# A minibinder against the EngB surface

A protein surface rich in proline and alanine poses an awkward chemical problem: it offers small nonpolar groups to cover and backbone atoms to pair, while charged residues lie close by. Such a site occurs on the probable GTP-binding protein EngB from Ruegeria pomeroyi, the target here of a 66-residue minibinder. All structures and binding effects below are computed predictions, not experimental measurements.

Target sequence: MTALPFPVAEEPDAFTAETGRKLFAGPSEFVKGVVAMSGLPPADRVEVCFAGRSNVGKSSLINALTGTKGLARASNTPGRTQEINFFTQGPELYLVDLPGYGYANAPLKVVEKWQKLLKQYLSGRQTLRRAFVLIDARHGVKAVDDEIMKLLDTSAVTFQCVLTKADKVKAAERDKVLAQVRAALAKHPAAYPEIVLTSSEKGDGIATLRSIIAHLE

Starting binder sequence: MKVEVEYMTFEEAKEKLGLKEIEEIVNNREHRIYRAKTKDGEKVTVTEFPDYLRGRGPAVAVFYED

Here is the predicted structure of the unmutated complex.
Amino acid sequence: MTALPFPVAEEPDAFTAETGRKLFAGPSEFVKGVVAMSGLPPADRVEVCFAGRSNVGKSSLINALTGTKGLARASNTPGRTQEINFFTQGPELYLVDLPGYGYANAPLKVVEKWQKLLKQYLSGRQTLRRAFVLIDARHGVKAVDDEIMKLLDTSAVTFQCVLTKADKVKAAERDKVLAQVRAALAKHPAAYPEIVLTSSEKGDGIATLRSIIAHLE
Amino acid sequence: MKVEVEYMTFEEAKEKLGLKEIEEIVNNREHRIYRAKTKDGEKVTVTEFPDYLRGRGPAVAVFYED
């Protein structure tokens, strides 16, 4: 038997794709940046979040999903206060941009404060339906990604792996990275057993991810 | 650790694998996680996704401990 756990998500059928398109055709707006649990907007709608190492392409993915230039901006300045950025997508969805991680030289106090807030958010946000963990297709899962996945396991948050920048790797190297990613995901009970391949530059996988999110609504 | 994915409910997986000593670890809207032993004594963690593949039905991921 050659069954493959964590298959790559297929392109959606026309009906499913249209559902996702309709959700993301509506307006996308920034709501606020949050630095404490007291600042969270009301937990009154479906919510998904995006996590990933700095420079994984998280802002580009969010902007591609929403079709809105400059909606999400990368923040990669060590030592700066990290925020959880909330966006609305239409009236019934929050898109949540978590701070990028993996800064080697960030001050310890900033890292600890950020990690505490992230843990509180993930474990306490009742409307959060899925975390998308972004992995650069050129690099695969790193130790810091695995740490976030462990946090998602212990927070009981379903997470789904999204490979970014998939257009930057040849097919043979992509297969190699997928095998590495699958091996890493096999350690995490909260891992949703489907991987999404994306290229924000080429638009690959965007309809698929839109349809996944729309189904959670 | 080895993982297998089956397109079935947790109750179906329980019957198929002869799961015993079942402990529910997580139960929320998006997934349910159990620890158990198979009929052969293998320790497993089982995650049920009630709504897999956008409503095509449930799936379970079975994580076998070494």
């Amino acid at each position: 038997m050659t069954a493959l756990p964590f298959p790559v998500a297929e392109e959606p059928d026309a009906f499913t794709a249209e559902t996702g398109r309709k959700l993301f055709a509506g307006p996308s707006e920034f709501v606020k940046g949050v630095v404490a649990m007291s600042g969270l907007p009301p937990a009154d709608r479906v919510e998904v979040c995006f996590a990933g190492r700095s420079n994984v392409g998280k802002s580009s993915l969010i902007n591609a999903l929403t079709g809105t230039k400059g909606l999400a901006r990368a923040s990669n300045t060590p030592g700066r206060t990290q925020e959880i950025n909330f966006f609305t997508q239409g009236p019934e969805l929050y898109l949540v941009d978590l701070p990028g991680y993996g800064y080697a030289n960030a001050p310890l106090k900033v890292v600890e404060k950020w990690q505490k807030l992230l843990k509180q958010y993930l474990s306490g946000r009742q409307t959060l339906r899925r975390a998308f963990v972004l992995i650069d297709a050129r690099h695969g899962v790193k130790a810091v990604d695995d740490e976030i996945m462990k946090l998602l396991d212990t927070s009981a948050v379903t997470f789904q792996c999204v490979l970014t920048k998939a257009d930057k790797v040849k097919a043979a190297e992509r297969d190699k990275v997928l095998a590495q990613v699958r091996a890493a995901l096999a350690k995490h009970p909260a891992a949703y057993p489907e991987i999404v391949l994306t290229s924000s530059e080429k638009g690959d996988g965007i309809a698929t991810l839109r349809s996944i999110i729309a189904h959670l609504e | 650790m080895k993982v297998e994915v089956e397109y079935m409910t947790f109750e179906e997986a329980k019957e198929k694998l002869g799961l015993k000593e079942i402990e529910e670890i997580v139960n929320n809207r998006e997934h349910r996680i159990y620890r158990a032993k198979t009929k052969d004594g293998e320790k497993v963690t089982v995650t049920e996704f009630p709504d897999y593949l956008r409503g095509r039905g449930p799936a379970v991921a079975v994580f076998y401990e070494d």

The starting binder lays its strands across target segments A156–T158 and A186–P193, and its loops reach target R129 and the helix bearing S211, I212 and H215. Each mutant is made from, and compared with, the best design so far, called the baseline. Residues belong to the binder unless assigned to the target.

## Strands 4 and 5, their connecting loop, and strand 1

Mutant 1 combines R to Y at position 54 with F to M at position 63, and the predicted effect on binding is positive. Loop residue Y54 gives up the arginine's salt bridge to target E194, keeps its place against target S211, I212 and H215, and also reaches target T16. On strand 5, M63 retains target P189 while trading target A186 and H188 for K187. A broad ring plausibly suits the helical patch, although neither mutation is isolated. Both enter the baseline.

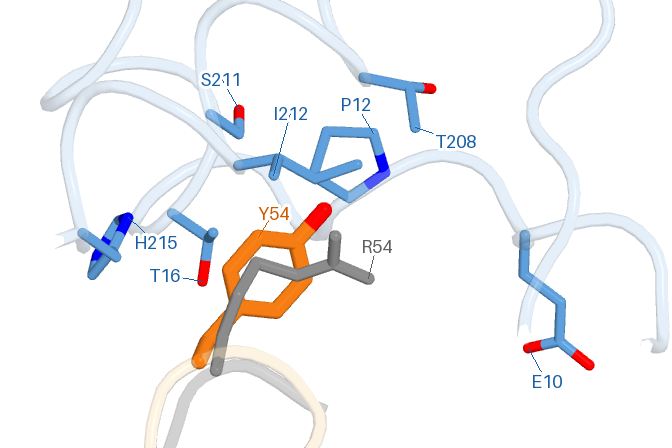
R to Y at position 54 beside target T16, S211, I212 and H215, with the old side chain gray, the new one orange and target residues blue. Dashes in these pictures mark polar contacts in a single prediction; the discussion ignores those that don't recur across predictions.

Mutant 2 models F to W at position 49, which appears to leave binding unaffected. The larger ring on strand 4 still covers target A191, Y192 and P193 but loses target T158. Either ring seems adequate for this patch, and the baseline stays.

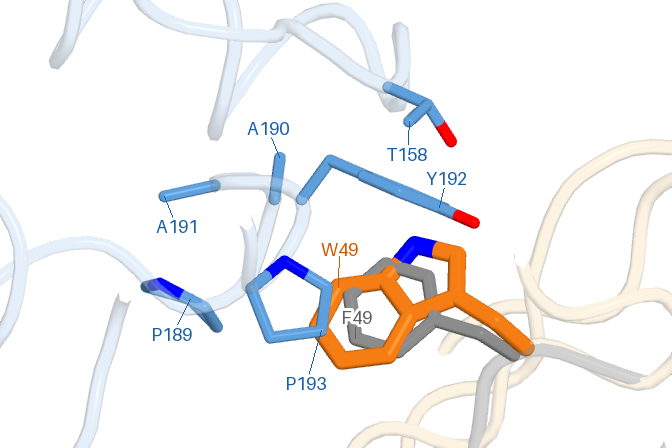
F to W at position 49, with target T158 and P189–P193.

Mutant 3 carries E to K at position 6 and Y to F at position 7, which make the predicted interaction neither stronger nor weaker. Position 6 has no steady partner in either form, and F7, unlike the unengaged tyrosine, just grazes target M1. Contacts with target P189, A190 and P193 lapse elsewhere without evident cost. Neither mutation is kept.

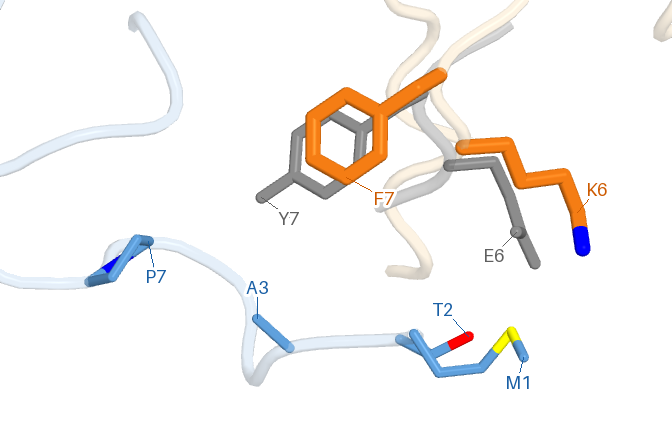
Y to F at position 7 and E to K at position 6, with target M1, T2, A3 and P7.

## Strands 2 and 4 and the adjoining loops

For mutant 4, V to Y at position 26, the computed outcome is strongly negative for binding. V26 on strand 2 rests against target A156, whereas the tyrosine finds no lasting contact and the binder adopts a different pose. The ring is probably too bulky for a close approach to this alanine. Valine stays.

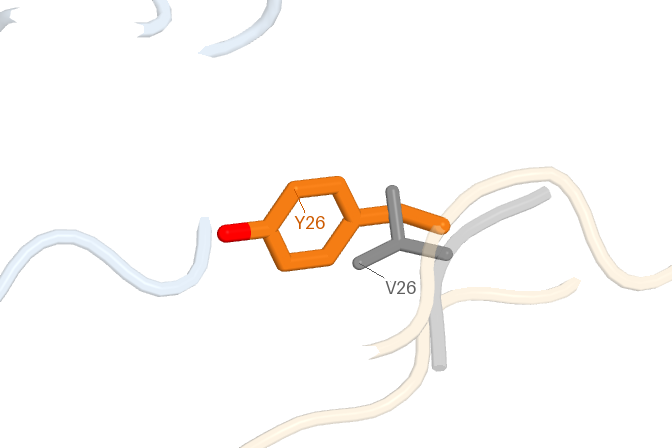
V to Y at position 26, with the baseline binder overlaid on the mutant's pose and no target residue near enough to draw.

Mutant 5, E to Y at position 6 with F to Y at position 49, counts as a predicted loss for binding. Position 6 remains unengaged. In a different pose, Y49 leaves the phenylalanine's patch at target T158 and A191–P193, meets target P189 and A190, and hydrogen-bonds to the backbone of target D153. The added hydroxyl may favor a more polar setting, but its effect is not isolated. Both mutations are dropped.

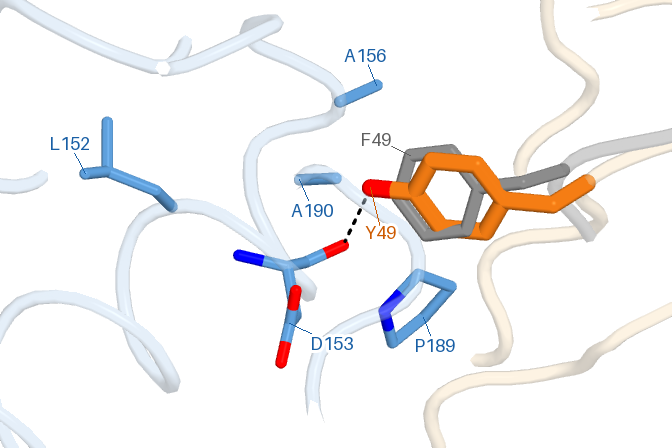
F to Y at position 49 near target D153, P189 and A190, with the baseline binder overlaid on the mutant's pose.

Mutant 6, Y to L at position 54, is expected to bind on par with the baseline. Leucine holds on to target H215 but loses target T16, S211 and I212, so the tyrosine's full reach appears dispensable. With no gain from the exchange, Y54 stays.

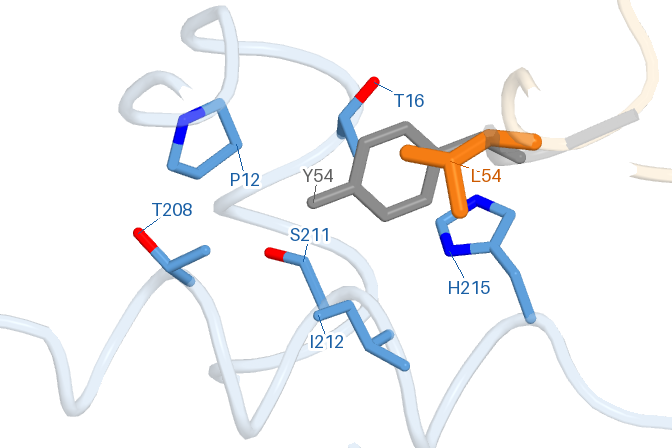
Y to L at position 54, with target T16, S211, I212 and H215.

In mutant 7, the effect of R to H at position 29 and Y to K at position 52 on predicted binding is neutral. H29 hydrogen-bonds to target R129, where the arginine brings a like charge. K52, however, only brushes target Y192, giving up the tyrosine's contact with target P193 and hydrogen bond to target E194. A gain and a loss may cancel, and neither mutation is kept.

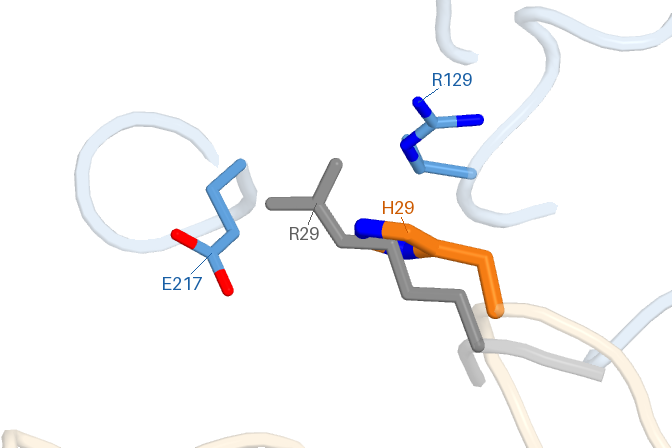
R to H at position 29, with target R129 and E217.

## The sheet face and the loops bordering it

Mutant 8 models V to I at position 5 with N to K at position 28, and the pair appears to enhance binding. I5 meets target P5 and P193, as valine does, with an extra carbon. K28 lies against target A156, replacing the asparagine's hydrogen bond to that residue's backbone. Fuller nonpolar coverage is a plausible cause, though the credit cannot be divided. Both mutations enter the baseline.

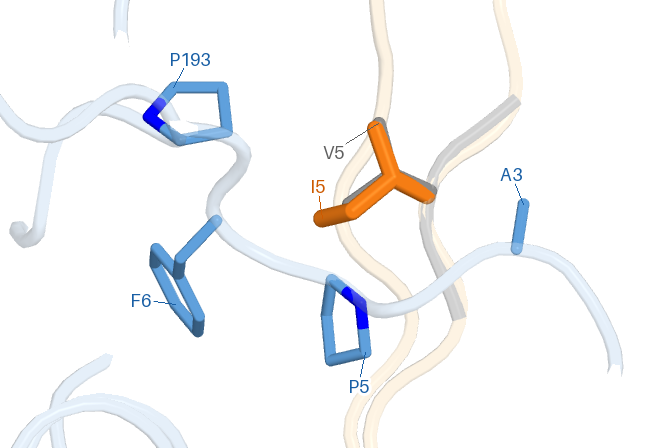
V to I at position 5, with target A3, P5, F6 and P193.

Mutant 9 has E to D at position 48, Y to R at position 54 and M to E at position 63, which make the predicted interaction far weaker. Position 48 has no steady contact before or after. In a different pose, R54 leaves the helical patch for target Y192 and P193, near the like charge of target R130. E63 pairs with target K119 in place of methionine's contacts with target K187 and P189. A carboxylate may suit that proline surface poorly, particularly as R54 is compatible with the starting pose. None is kept.

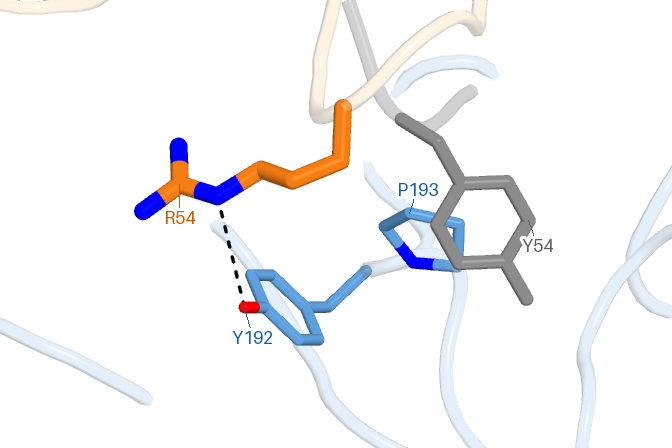
Y to R at position 54 near target Y192 and P193, with the baseline binder overlaid on the mutant's pose.

For mutant 10, K to R at position 28 with L to G at position 53, the computed outcome is negative for binding. R28 stays against target A156 and adds a hydrogen bond to its backbone. G53 loses the leucine's backbone hydrogen bond to target Y192, although neighboring residues gain hydrogen bonds. The contacts alone do not explain the decline; glycine may make the loop too flexible. The baseline stands.

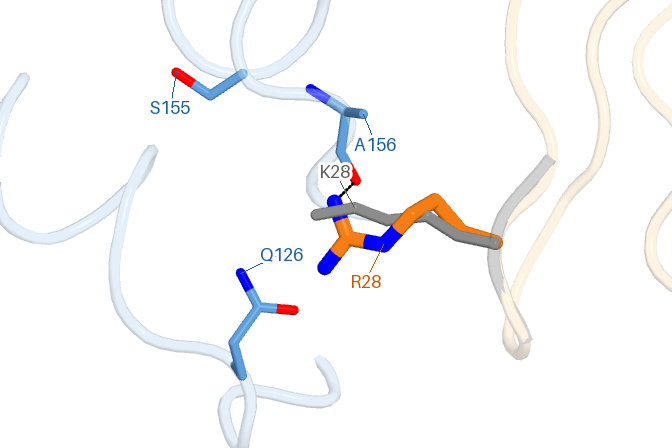
K to R at position 28, with target Q126, S155 and A156.

Mutant 11, E to W at position 30 with F to M at position 49, counts as a large predicted loss for binding. The binder cannot be placed reliably, so its new contacts are unknown. The mutations remove both the salt bridge to target R129 and the ring covering target A191–P193, and either removal could be responsible. Both are discarded.

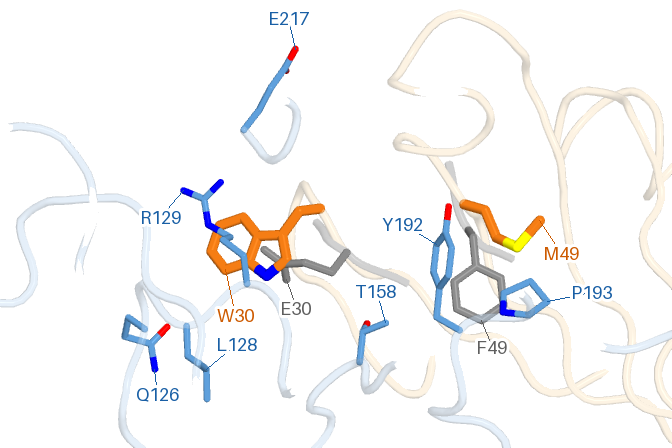
F to M at position 49 and E to W at position 30, with target R129, T158, Y192 and P193.

Mutant 12, E to K at position 6 alone, is expected to bind slightly more strongly than the baseline. Neither side chain engages the target steadily, so contacts do not explain the gain. Its neutral showing alongside F7 in mutant 3 suggests a small effect that depends on context. K6 enters the baseline.

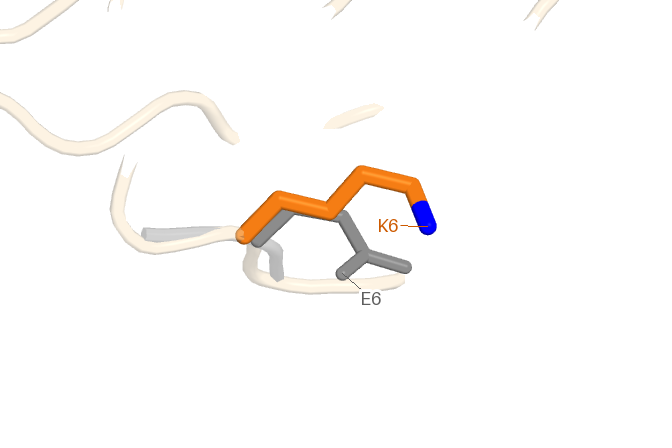
E to K at position 6, with no target residue near enough to draw.

Mutant 13 combines I to V at position 5, K to N at position 28 and Y to K at position 54, and the predicted effect on binding is strongly negative. No reliable pose emerges to compare with the baseline's contacts at target P5, P193, A156 and the helical patch. Because V5 and N28 are tolerated in earlier designs, suspicion falls on K54, which may cover that patch less well than tyrosine, leucine or arginine. The cause is not isolated, and the baseline stays.

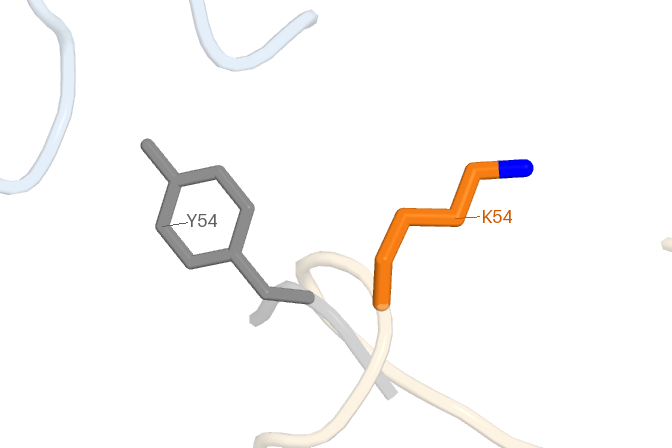
Y to K at position 54, with the baseline binder overlaid on the mutant's pose and no target residue near enough to draw.

## Strand 1 and the regions facing target R129 and Y192

Mutant 14 models V to Y at position 3, R to D at position 29 and L to H at position 53, which together appear to leave binding unaffected. Y3 adds target P5 and F6 to the valine's contact with target A186. D29 no longer engages target R129 or E217, and H53 preserves the backbone hydrogen bond to target Y192, which need not depend on leucine. None is carried forward.

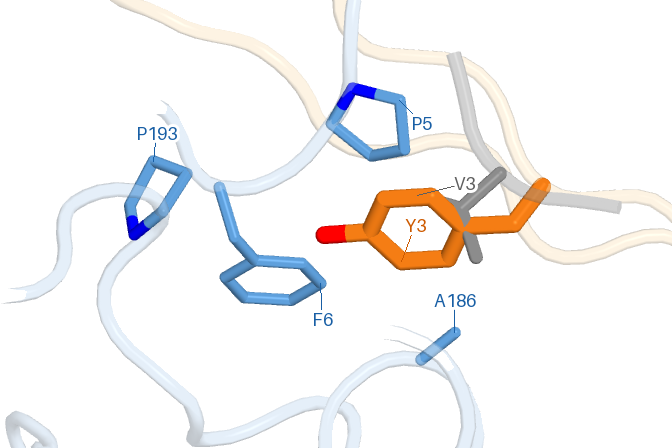
V to Y at position 3, with target P5, F6, A186 and P193.

Mutant 15 carries R to P at position 29, F to W at position 49 and G to T at position 57, which make the predicted interaction slightly stronger. P29 has no steady partner, shedding both the like charge near target R129 and a salt bridge to target E217. W49 keeps target A191–P193 but loses target T158, and position 57 remains unengaged. Since W49 alone is neutral in an earlier baseline, stiffer loops may contribute, though this is untested. All three enter the baseline.

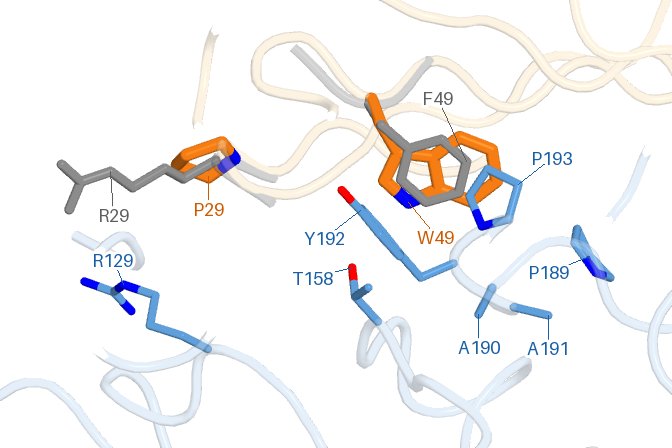
F to W at position 49 and R to P at position 29, with target R129, T158 and P189–P193.

For mutant 16, E to L at position 30 with L to Y at position 53, the computed outcome is strongly negative for binding. In a different pose, L30 sits against target Y192 and P193, and Y53 leaves target Y192 to pair with the backbone of target L4. As in mutant 11, the salt bridge to target R129 is removed, which suggests an anchoring role without isolating it. Neither mutation is kept.

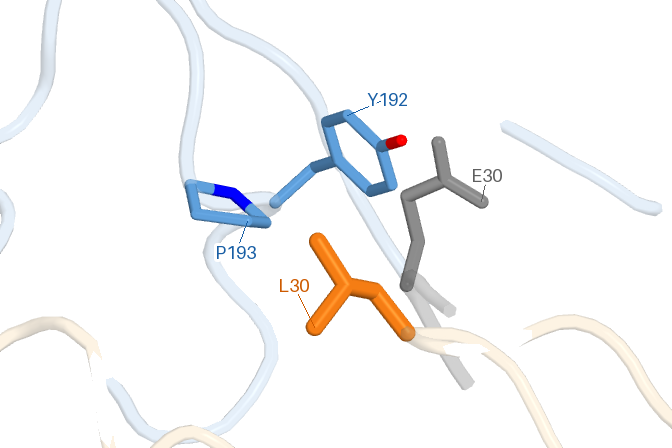
E to L at position 30 near target Y192 and P193, with the baseline binder overlaid on the mutant's pose.

Mutant 17, I to T at position 5 with K to M at position 28, counts as a large predicted loss for binding. T5 loses target P5 and only skims target M1, F6 and P193. M28 exchanges the lysine's hydrogen bond and packing at target A156 for glancing contact with target Q126 and R129. The pose shifts, and V26 also loses target A156. A smaller, polar residue at 5 or the missing donor at 28 could be responsible, and both are dropped.

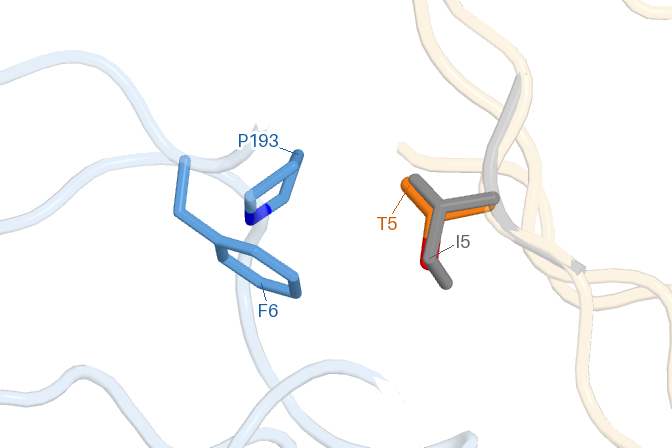
I to T at position 5 near target F6 and P193, with the baseline binder overlaid on the mutant's pose.

## The interface as a whole

The best design is mutant 15, which has a confidently modelled interface and is predicted to bind far better than the start. It carries I5, K6, K28, P29, W49, Y54, T57 and M63.

Final binder sequence: MKVEIKYMTFEEAKEKLGLKEIEEIVNKPEHRIYRAKTKDGEKVTVTEWPDYLYGRTPAVAVMYED

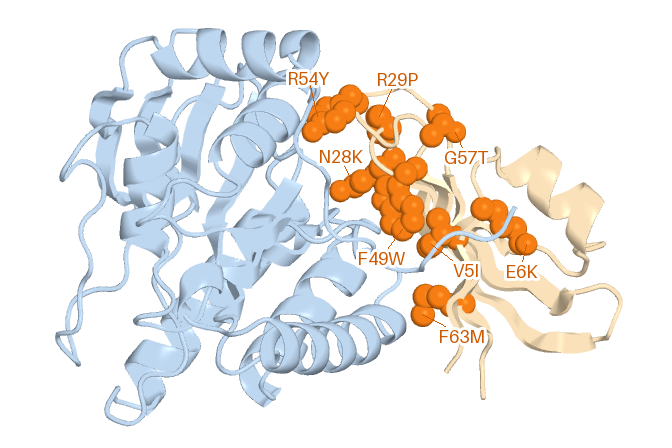
The final complex, with the target pale blue, the binder pale orange and side chains that differ from the start as orange spheres.

The predictions favor nonpolar coverage of the target's prolines and alanines: isoleucine at 5 against target P5 and P193, a compact valine at 26 against target A156, phenylalanine or tryptophan at 49 over target A191–P193, and methionine at 63 beside target P189. Position 54 accepts tyrosine or leucine against the helix bearing target H215.

The favored polar contacts are E30 with target R129, a donor such as K28 with the backbone of target A156, and the backbone at 53 with target Y192. H31 and T47 hydrogen-bond to target T158 and P189, respectively, but are never varied. Positions 3 and 29 appear permissive.

The predictions argue most directly against tyrosine at 26. With less certainty, because these mutations come in combinations, they also disfavor hydrophobic replacements for E30, tyrosine or methionine at 49, threonine at 5, methionine at 28, glycine or tyrosine at 53, lysine at 54 and glutamate at 63.